Design review of a nanobody against a Micrococcales acylphosphatase

The starting design is a 121-residue nanobody (VHH) that lays its first two binding loops, CDR1 and CDR2, against the helical face of an acylphosphatase from Micrococcales and runs its third, CDR3, along a neighbouring strand. Nothing here has been tested at the bench: all structures and effects on binding are computed predictions.

Target sequence: MIRQRVIVHGRVQAVGFRYSALLEAKRLGVAGWIRNRSDGAVEAEIEGDESSVDAMLGWLDDGPPGADVTSISTTDLEPTGERGFRVTG

Starting design: EVQLLESGGGLVQPGGSLRLSCAASGFIFSYFSMSWVRQAPGKGPEWVSGISNNGNKIYYADSVKGRFTISRDNSKNTLYLQMNSLRAEDTAVYYCARTSKINIPGGKTYRGQGTLVTVSS

Predicted structure:
Amino acid sequence: MIRQRVIVHGRVQAVGFRYSALLEAKRLGVAGWIRNRSDGAVEAEIEGDESSVDAMLGWLDDGPPGADVTSISTTDLEPTGERGFRVTG
Amino acid sequence: EVQLLESGGGLVQPGGSLRLSCAASGFIFSYFSMSWVRQAPGKGPEWVSGISNNGNKIYYADSVKGRFTISRDNSKNTLYLQMNSLRAEDTAVYYCARTSKINIPGGKTYRGQGTLVTVSS
């Protein structure tokens, strides 16, 4: 189990990013949360086994069809044992 | 473990065609953007083409646009590069790469061992 904080930069708000991420996180069995930031970025924390978090990061790199991701920042966190994935803002 | 294996390189005359393949394993291929990068003898690596995870965004370097076509088959975990109208300057080792916009030191970049393309009369 690993956990990461992820900041997604680009044209990533108002394109269905958070909803699409929720669906993919549930499909992959990834826990955590996602929100829009006031600076225009999307912020998430994702937790799961290494292969599932790797795949979720792969998806976040492209985003949904309307998104234009330009860069991603990640920070390692300690797993919390959180279950489920939610949109928090 | 992420593995990428390029094939399809060889010797070809100018104006000729080749199709490169890249077999991927050890990761969920359909979630990742992929690219081709080439390295000519004595030169640094040069990005050639990229394709998004579902194939709906495709990019080319100006030097190959109109001659090369990138594609992917997610059901076969395979990336392709169709190279037409080949020129001597296309001579290089071609690498398949799993691309990432993760902007941190030590971020993982994966590429195969490459396949040699030689364009010579």
């Amino acid at each position: 189990m690993i956990r990461q904080r992820v900041i997604v930069h680009g044209r990533v708000q108002a394109v269905g990013f958070r909803y699409s991420a929720l669906l993919e996180a549930k499909r992959l069995g990834v826990a955590g949360w996602i929100r829009n930031r006031s600076d225009g970025a999307v912020e998430a924390e994702i937790e799961g086994d290494e292969s599932s978090v790797d795949a979720m990061l792969g998806w976040l790199d492209d985003g949904p069809p309307g998104a234009d991701v330009t860069s991603i920042s990640t920070t390692d966190l300690e797993p919390t044992g959180e279950r489920g994935f939610r949109v928090t803002g | 473990e992420v593995q990428l294996l390029e094939s399809g390189g060889g010797l070809v005359q100018p104006g000729g065609s080749l199709r490169l393949s890249c077999a991927a394993s050890g990761f969920i291929f359909s979630y990742f953007s992929m690219s081709w990068v080439r390295q000519a003898p004595g030169k640094g690596p040069e990005w050639v083409s990229g394709i998004s995870n579902n194939g709906n965004k495709i990019y080319y370097a100006d030097s190959v646009k109109g001659r090369f076509t990138i594609s992917r088959d997610n059901s076969k975990n395979t990336l392709y590069l169709q190279m037409n109208s080949l020129r001597a300057e296309d001579t290089a080792v071609y690498y398949c790469a799993r691309t990432s916009k993760i902007n941190i030191p030590g971020g993982k970049t994966y590429r195969g061992q490459g396949t040699l393309v030689t364009v010579s009369s």

Residues are numbered sequentially along each chain, without an antibody numbering scheme. In CDR1, I28 rests on target A55, and F32 lies over target D54, A55 and G58. Binder Y31 sits against target L28, A55 and W59, with a hydrogen bond to E24 and a backbone bond to W59. Binder S33 and, from CDR2, N53 both hydrogen bond to target D62, while binder K57 reaches the backbone of target A67 in a loop.

In CDR3, R98 forms a salt bridge with target D54. Binder K101 forms salt bridges with target D61 and D62, hydrogen bonds to D61, and lies along strand residues V69, T70 and S71. The backbones of binder K101 and N103 pair with that of target I72, and between them I102 leans on target I72 and T74. Each design below is compared with the baseline, the best design up to that point, which at first is this one.

The first design, F32H/N103S, is predicted to impair binding severely. It changes both the ring over the target helix and a residue paired with target I72. No reliable pose emerges, so there are no new contacts to examine, and this result alone cannot divide the blame. Neither substitution is kept.

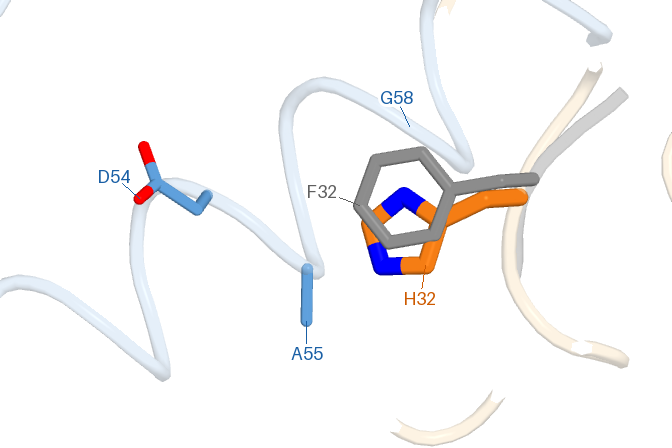
F32H is shown near target D54, A55 and G58, with the old side chain in gray, the new one in orange and the target's residues in blue. Throughout, dashed lines are the polar contacts of just the one model drawn; only those that persist from model to model count as bonds in the text.

K101H is far inferior by the score, and the complex cannot be modelled with confidence. Lysine offers a long, flexible chain to target V69, T70 and S71 and a positive tip to D61 and D62. Histidine is shorter and mostly neutral, so it probably cannot serve both surfaces.

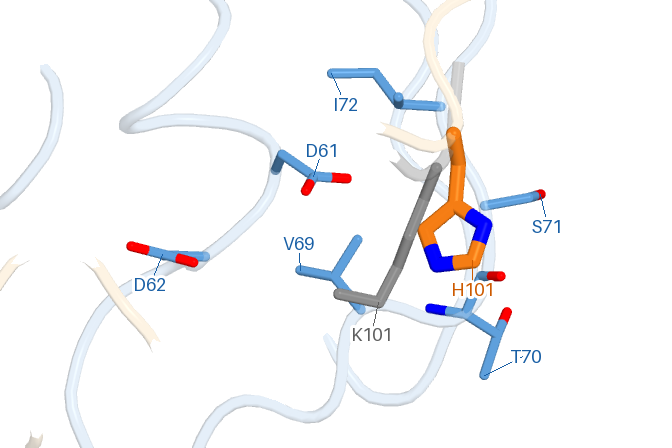
K101H is shown with target D61, D62 and V69 through I72.

Combining R98N/I102R in CDR3 is predicted to impair binding greatly, and leaves the binder's placement uncertain. Asparagine gives up the charge that pairs with target D54, while arginine puts a charge where isoleucine meets target I72 and T74. Either could be costly, and their effects are not separated.

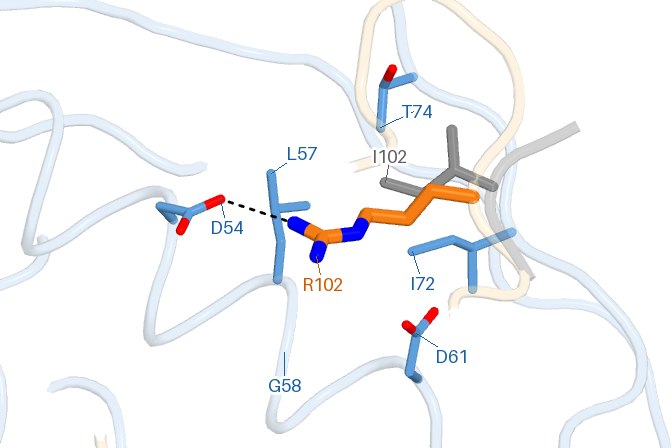
I102R is shown among target D54, L57, G58, D61, I72 and T74.

With I28V in CDR1, the design is inferior by the score. Valine still touches target A55, as isoleucine does, so the contacts do not explain the difference. A side chain one carbon smaller may simply cover the helix less well.

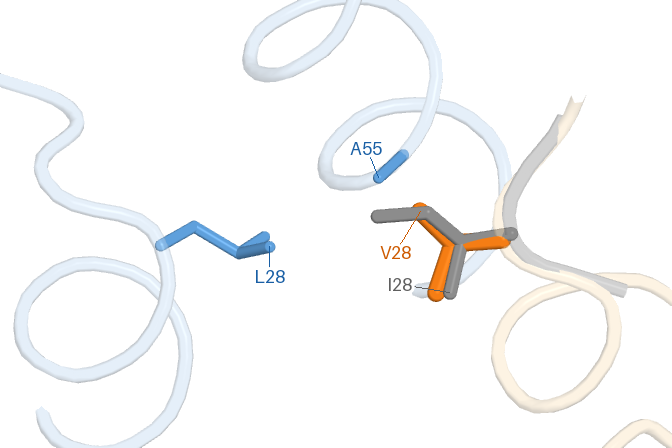
I28V in the binder is shown beside target L28 and A55.

F32H on its own is predicted to improve binding greatly. Histidine keeps a flat ring against target D54 and G58 and, while losing the contact with A55, adds a hydrogen bond to D54. A ring that can donate to a carboxylate plausibly suits this acidic spot better than a purely nonpolar one. This design becomes the baseline. It also implies that N103S is the harmful part of the first design, at least in that sequence.

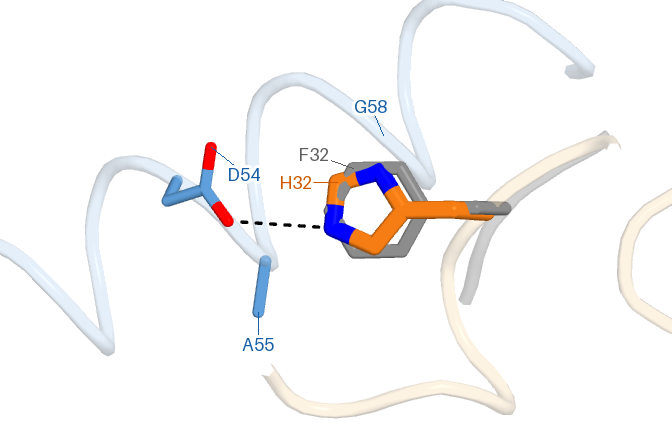
F32H is shown against target D54, A55 and G58.

The pair H32F/I104G is far inferior by the score and yields no dependable pose. Restoring phenylalanine removes the group that bonds to target D54, which is a likely cause. Binder I104 only grazes target T74, but glycine could alter the flexibility of CDR3 and cannot be cleared by this design.

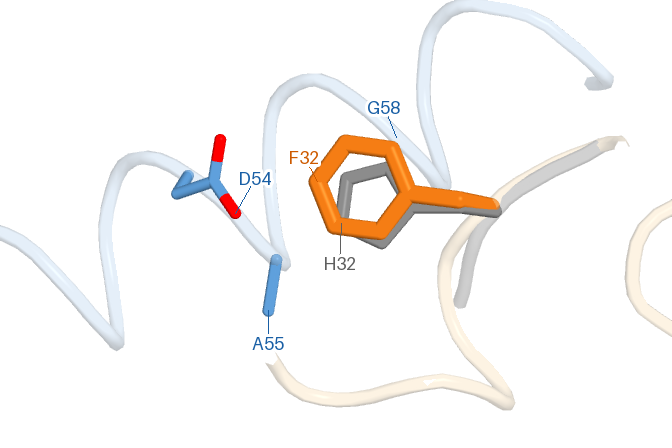
H32F is shown near target D54, A55 and G58, with the variant laid onto the earlier design's pose.

K101R is predicted to impair binding sharply. The baseline lysine holds target D61 through a salt bridge and hydrogen bonds while fitting against V69, T70 and S71; with arginine, no convincing arrangement is found. Positive charge alone is evidently not enough, and the broad guanidinium group may fit poorly between helix and strand.

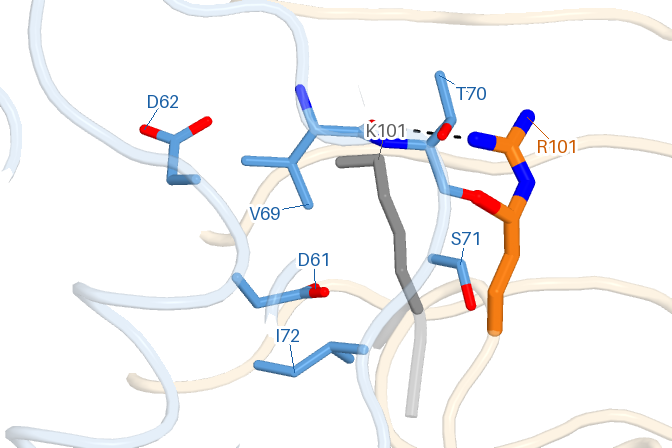
K101R is shown with target D61, D62 and the strand from V69 to I72.

One position earlier, S100T is far inferior by the score. Serine makes only glancing contact with target D61, and the threonine variant has no trustworthy pose, so the contacts offer little explanation. One possibility is that a branched side chain disturbs the loop shape that positions binder K101.

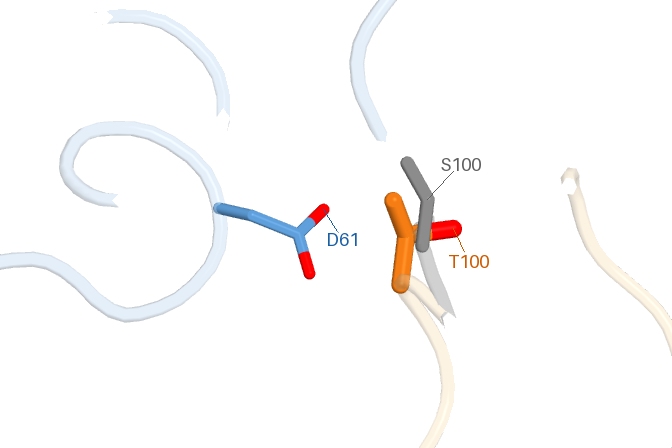
S100T is shown beside target D61, with the variant laid onto the earlier design's pose.

T99E/N103S is predicted to improve binding. Binder position 99 only brushes target D61, before and after. Serine 103 keeps the backbone pairing with target I72 and adds a side-chain hydrogen bond to that backbone, and binder I102 now also reaches target L57. Both substitutions enter the baseline. This design differs from the poorly rated F32H/N103S only by T99E, so the glutamate matters when serine is present, although its own contacts do not show why. The two may together change how CDR3 settles.

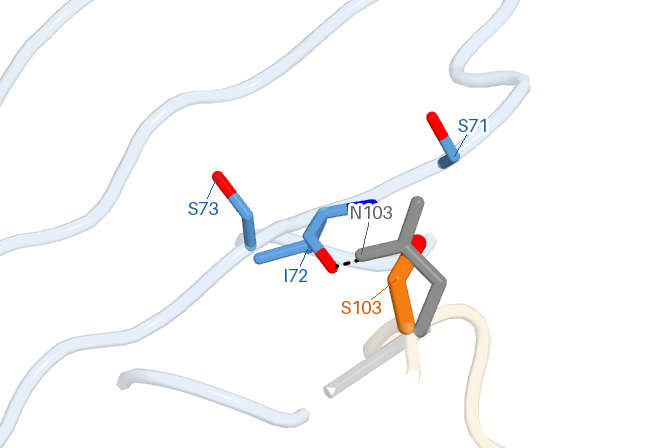
N103S is shown alongside target S71, I72 and S73.

Back in CDR1, H32T is predicted to impair binding heavily, with no well-defined complex resulting. Threonine can donate a hydrogen bond, but it is probably too short to reach target D54 as histidine does, and it has no ring to lay over G58.

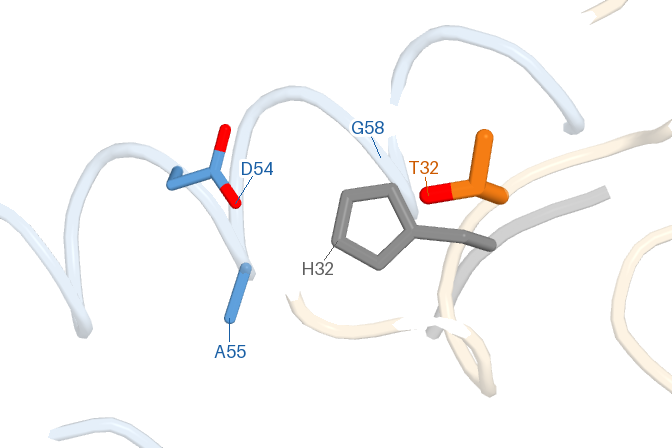
H32T is shown with target D54, A55 and G58.

Taken alone, I104G is superior by the score and is carried forward. The isoleucine has no consistent contact in the baseline, and glycine merely skims target T74, so the gains appear in its neighbours. Binder S103 adds a backbone hydrogen bond with T74, and binder P105 both rests on T74 and bonds to it through the backbone. Glycine's conformational freedom probably lets CDR3 follow the target strand further. This also points to H32F as the liability in H32F/I104G, though the surrounding sequence differs.

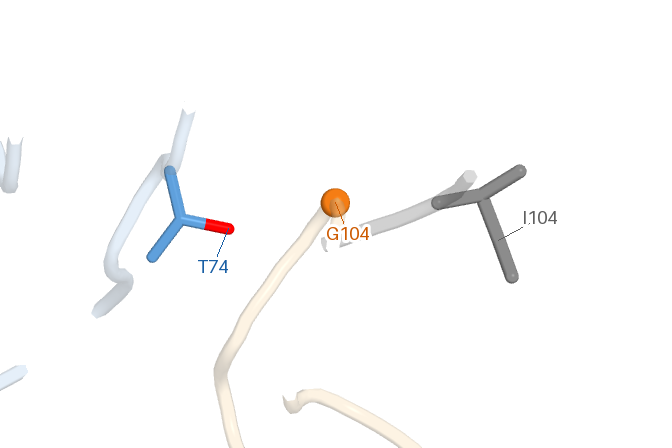
I104G is shown near target T74, with the old binder laid onto the new pose.

In CDR2, S52Y is about level with the baseline by the score. Tyrosine lies against target D62, which serine hardly reaches, but the added contact brings no clear predicted benefit. Covering a carboxylate that already has hydrogen-bond partners may be worth little. Serine stays.

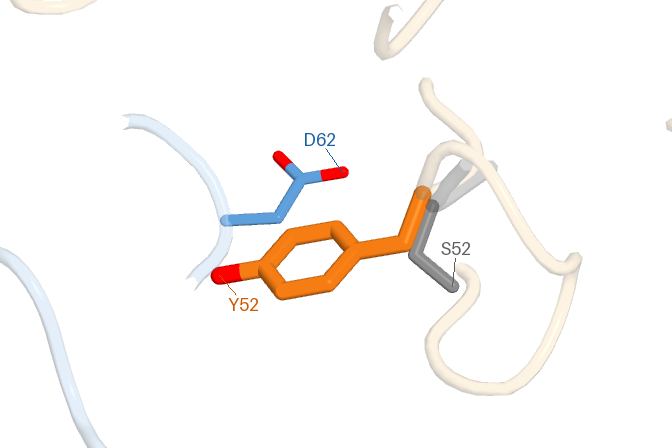
S52Y is shown next to target D62.

H32Y is predicted to impair binding substantially. Tyrosine still covers target D54 and G58 and bonds to both the side chain and backbone of D54, and binder K101 gains a salt bridge with target D62. However, binder Y31 loses its backbone bond with target W59, and binder N53 loses a hydrogen bond to D62. The longer ring seems to satisfy its own partner at the expense of the fit nearby.

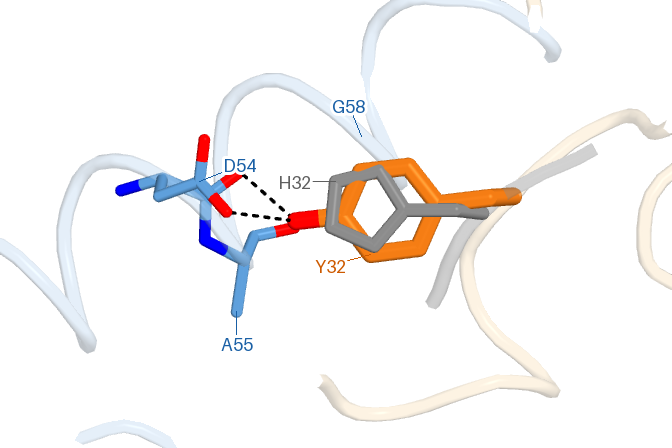
H32Y is shown against target D54, A55 and G58.

I28M leaves predicted binding essentially unchanged. Methionine retains the contact with target A55 and extends to target L28 and S51. The cost of ordering a more flexible side chain may offset the wider coverage, and the baseline keeps isoleucine.

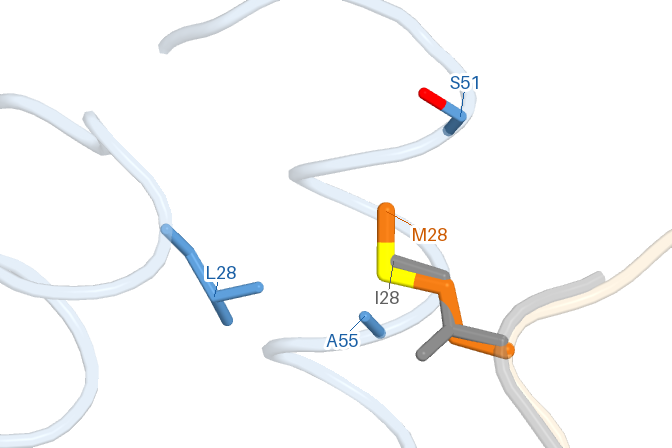
I28M in the binder is shown with target L28, S51 and A55.

The I102Y design is inferior by the score. Tyrosine preserves the contacts with target L57, I72 and T74, adds one with D61 and hydrogen bonds to the L57 backbone, while binder P105 picks up target T75. These gains do not account for the outcome. A bulky ring with a polar tip may suit the largely nonpolar patch between helix and strand less well than isoleucine.

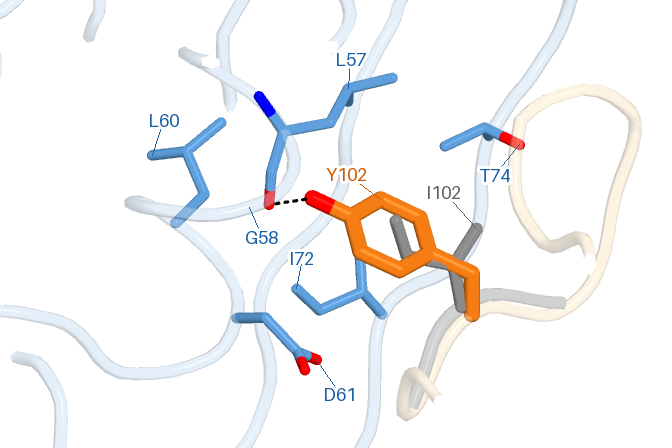
I102Y is shown among target L57, G58, L60, D61, I72 and T74.

Together, H32N/S103Q are predicted to impair binding by a wide margin. Asparagine loses histidine's hold on target D54 and scarcely meets G58, whereas glutamine preserves the backbone pairing with target I72 and T74. In CDR2, N53 loses a hydrogen bond to target D62, and K57 gains contacts with the D62 backbone and target P65. The local losses make position 32 the likelier cause, but neither substitution is tested alone.

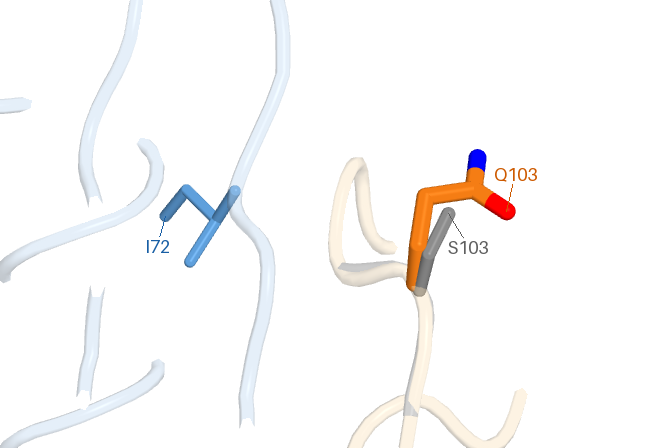
S103Q is shown beside target I72.

K101Y is far inferior by the score, and the binder shifts on the target. Tyrosine leaves target V69 and T70 to lie against L57, G58, D61 and I72. It hydrogen bonds to D61, and its backbone bonds to D54 and T74 instead of pairing with I72. New contacts link binder N54 to target D62, binder S100 to target D54 and binder I102 to target I2. Meanwhile CDR1 loses the I28 contact with target A55, the Y31 backbone bond with W59 and the H32 bond to D54. Making room for the ring apparently pulls that loop out of position.

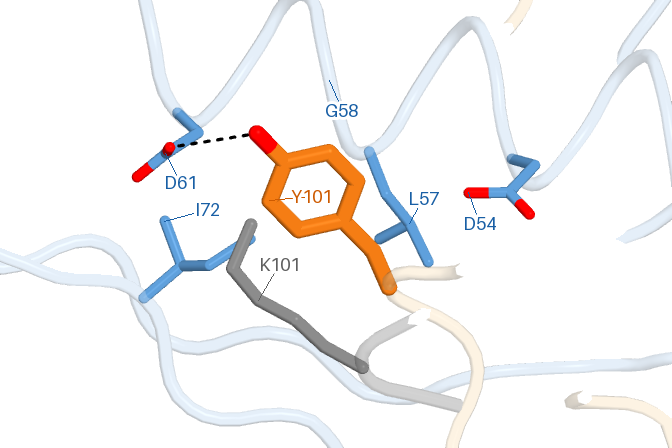
K101Y is shown with target D54, L57, G58, D61 and I72, with the old binder laid onto the new pose.

Replacing two lysines in K57S/K101G is predicted to impair binding severely, and no credible pose remains. Serine is probably too short to reach the backbone of target A67, and glycine has no side chain to offer target D61, V69 or T70. The other results at position 101 suggest that K101G could be enough to cause the drop, but the share of K57S is unknown.

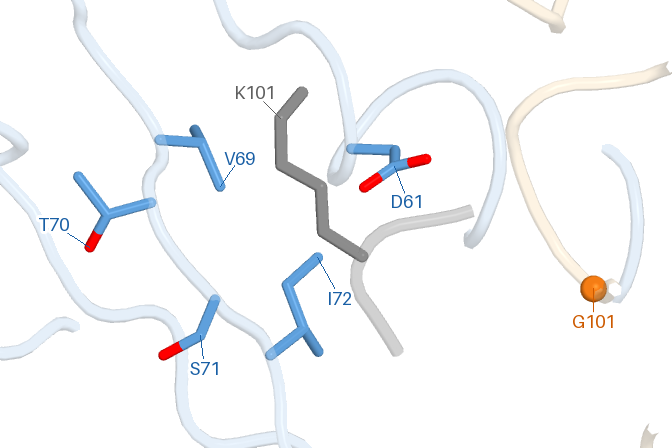
K101G is shown near target D61 and V69 through I72, with the variant laid onto the earlier design's pose.

The best design overall carries F32H/T99E/N103S/I104G. It is far superior to the starting design by the score, and its interface is predicted with confidence.

Final design: EVQLLESGGGLVQPGGSLRLSCAASGFIFSYHSMSWVRQAPGKGPEWVSGISNNGNKIYYADSVKGRFTISRDNSKNTLYLQMNSLRAEDTAVYYCARESKISGPGGKTYRGQGTLVTVSS

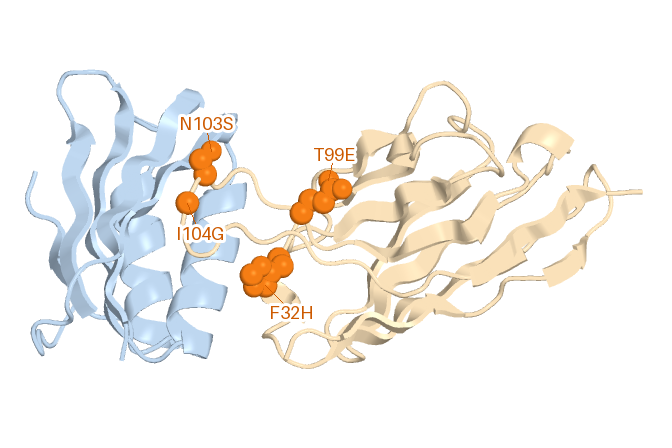
The whole final complex is shown with the target in pale blue, the binder in pale orange and the side chains that differ from the start as orange spheres.

The predictions favor a binder that supplies polar partners to the target's acidic helix, at D54, D61 and D62, while pairing its backbone with the strand at I72 and T74. The clearest preferences are histidine at binder position 32, a compact ring that bonds to D54, and lysine at 101, a slender chain spanning helix and strand. Phenylalanine, threonine and tyrosine at 32 all fare much worse, as do histidine, arginine and tyrosine at 101. Binder Y31, S33, N53, K57 and R98 provide the surrounding contacts and are reasonable to retain, though none is varied alone.

Along CDR3, the predictions favor serine over threonine at 100, isoleucine over tyrosine at 102, serine at 103 in company with glutamate at 99, and glycine at 104, with P105 lying on target T74 and D76. Binder position 28 accepts isoleucine or methionine better than the smaller valine. Adding bulk merely to gain contacts is best avoided, since larger side chains at binder positions 28, 32, 52 and 102 make extra contacts without improving predicted binding.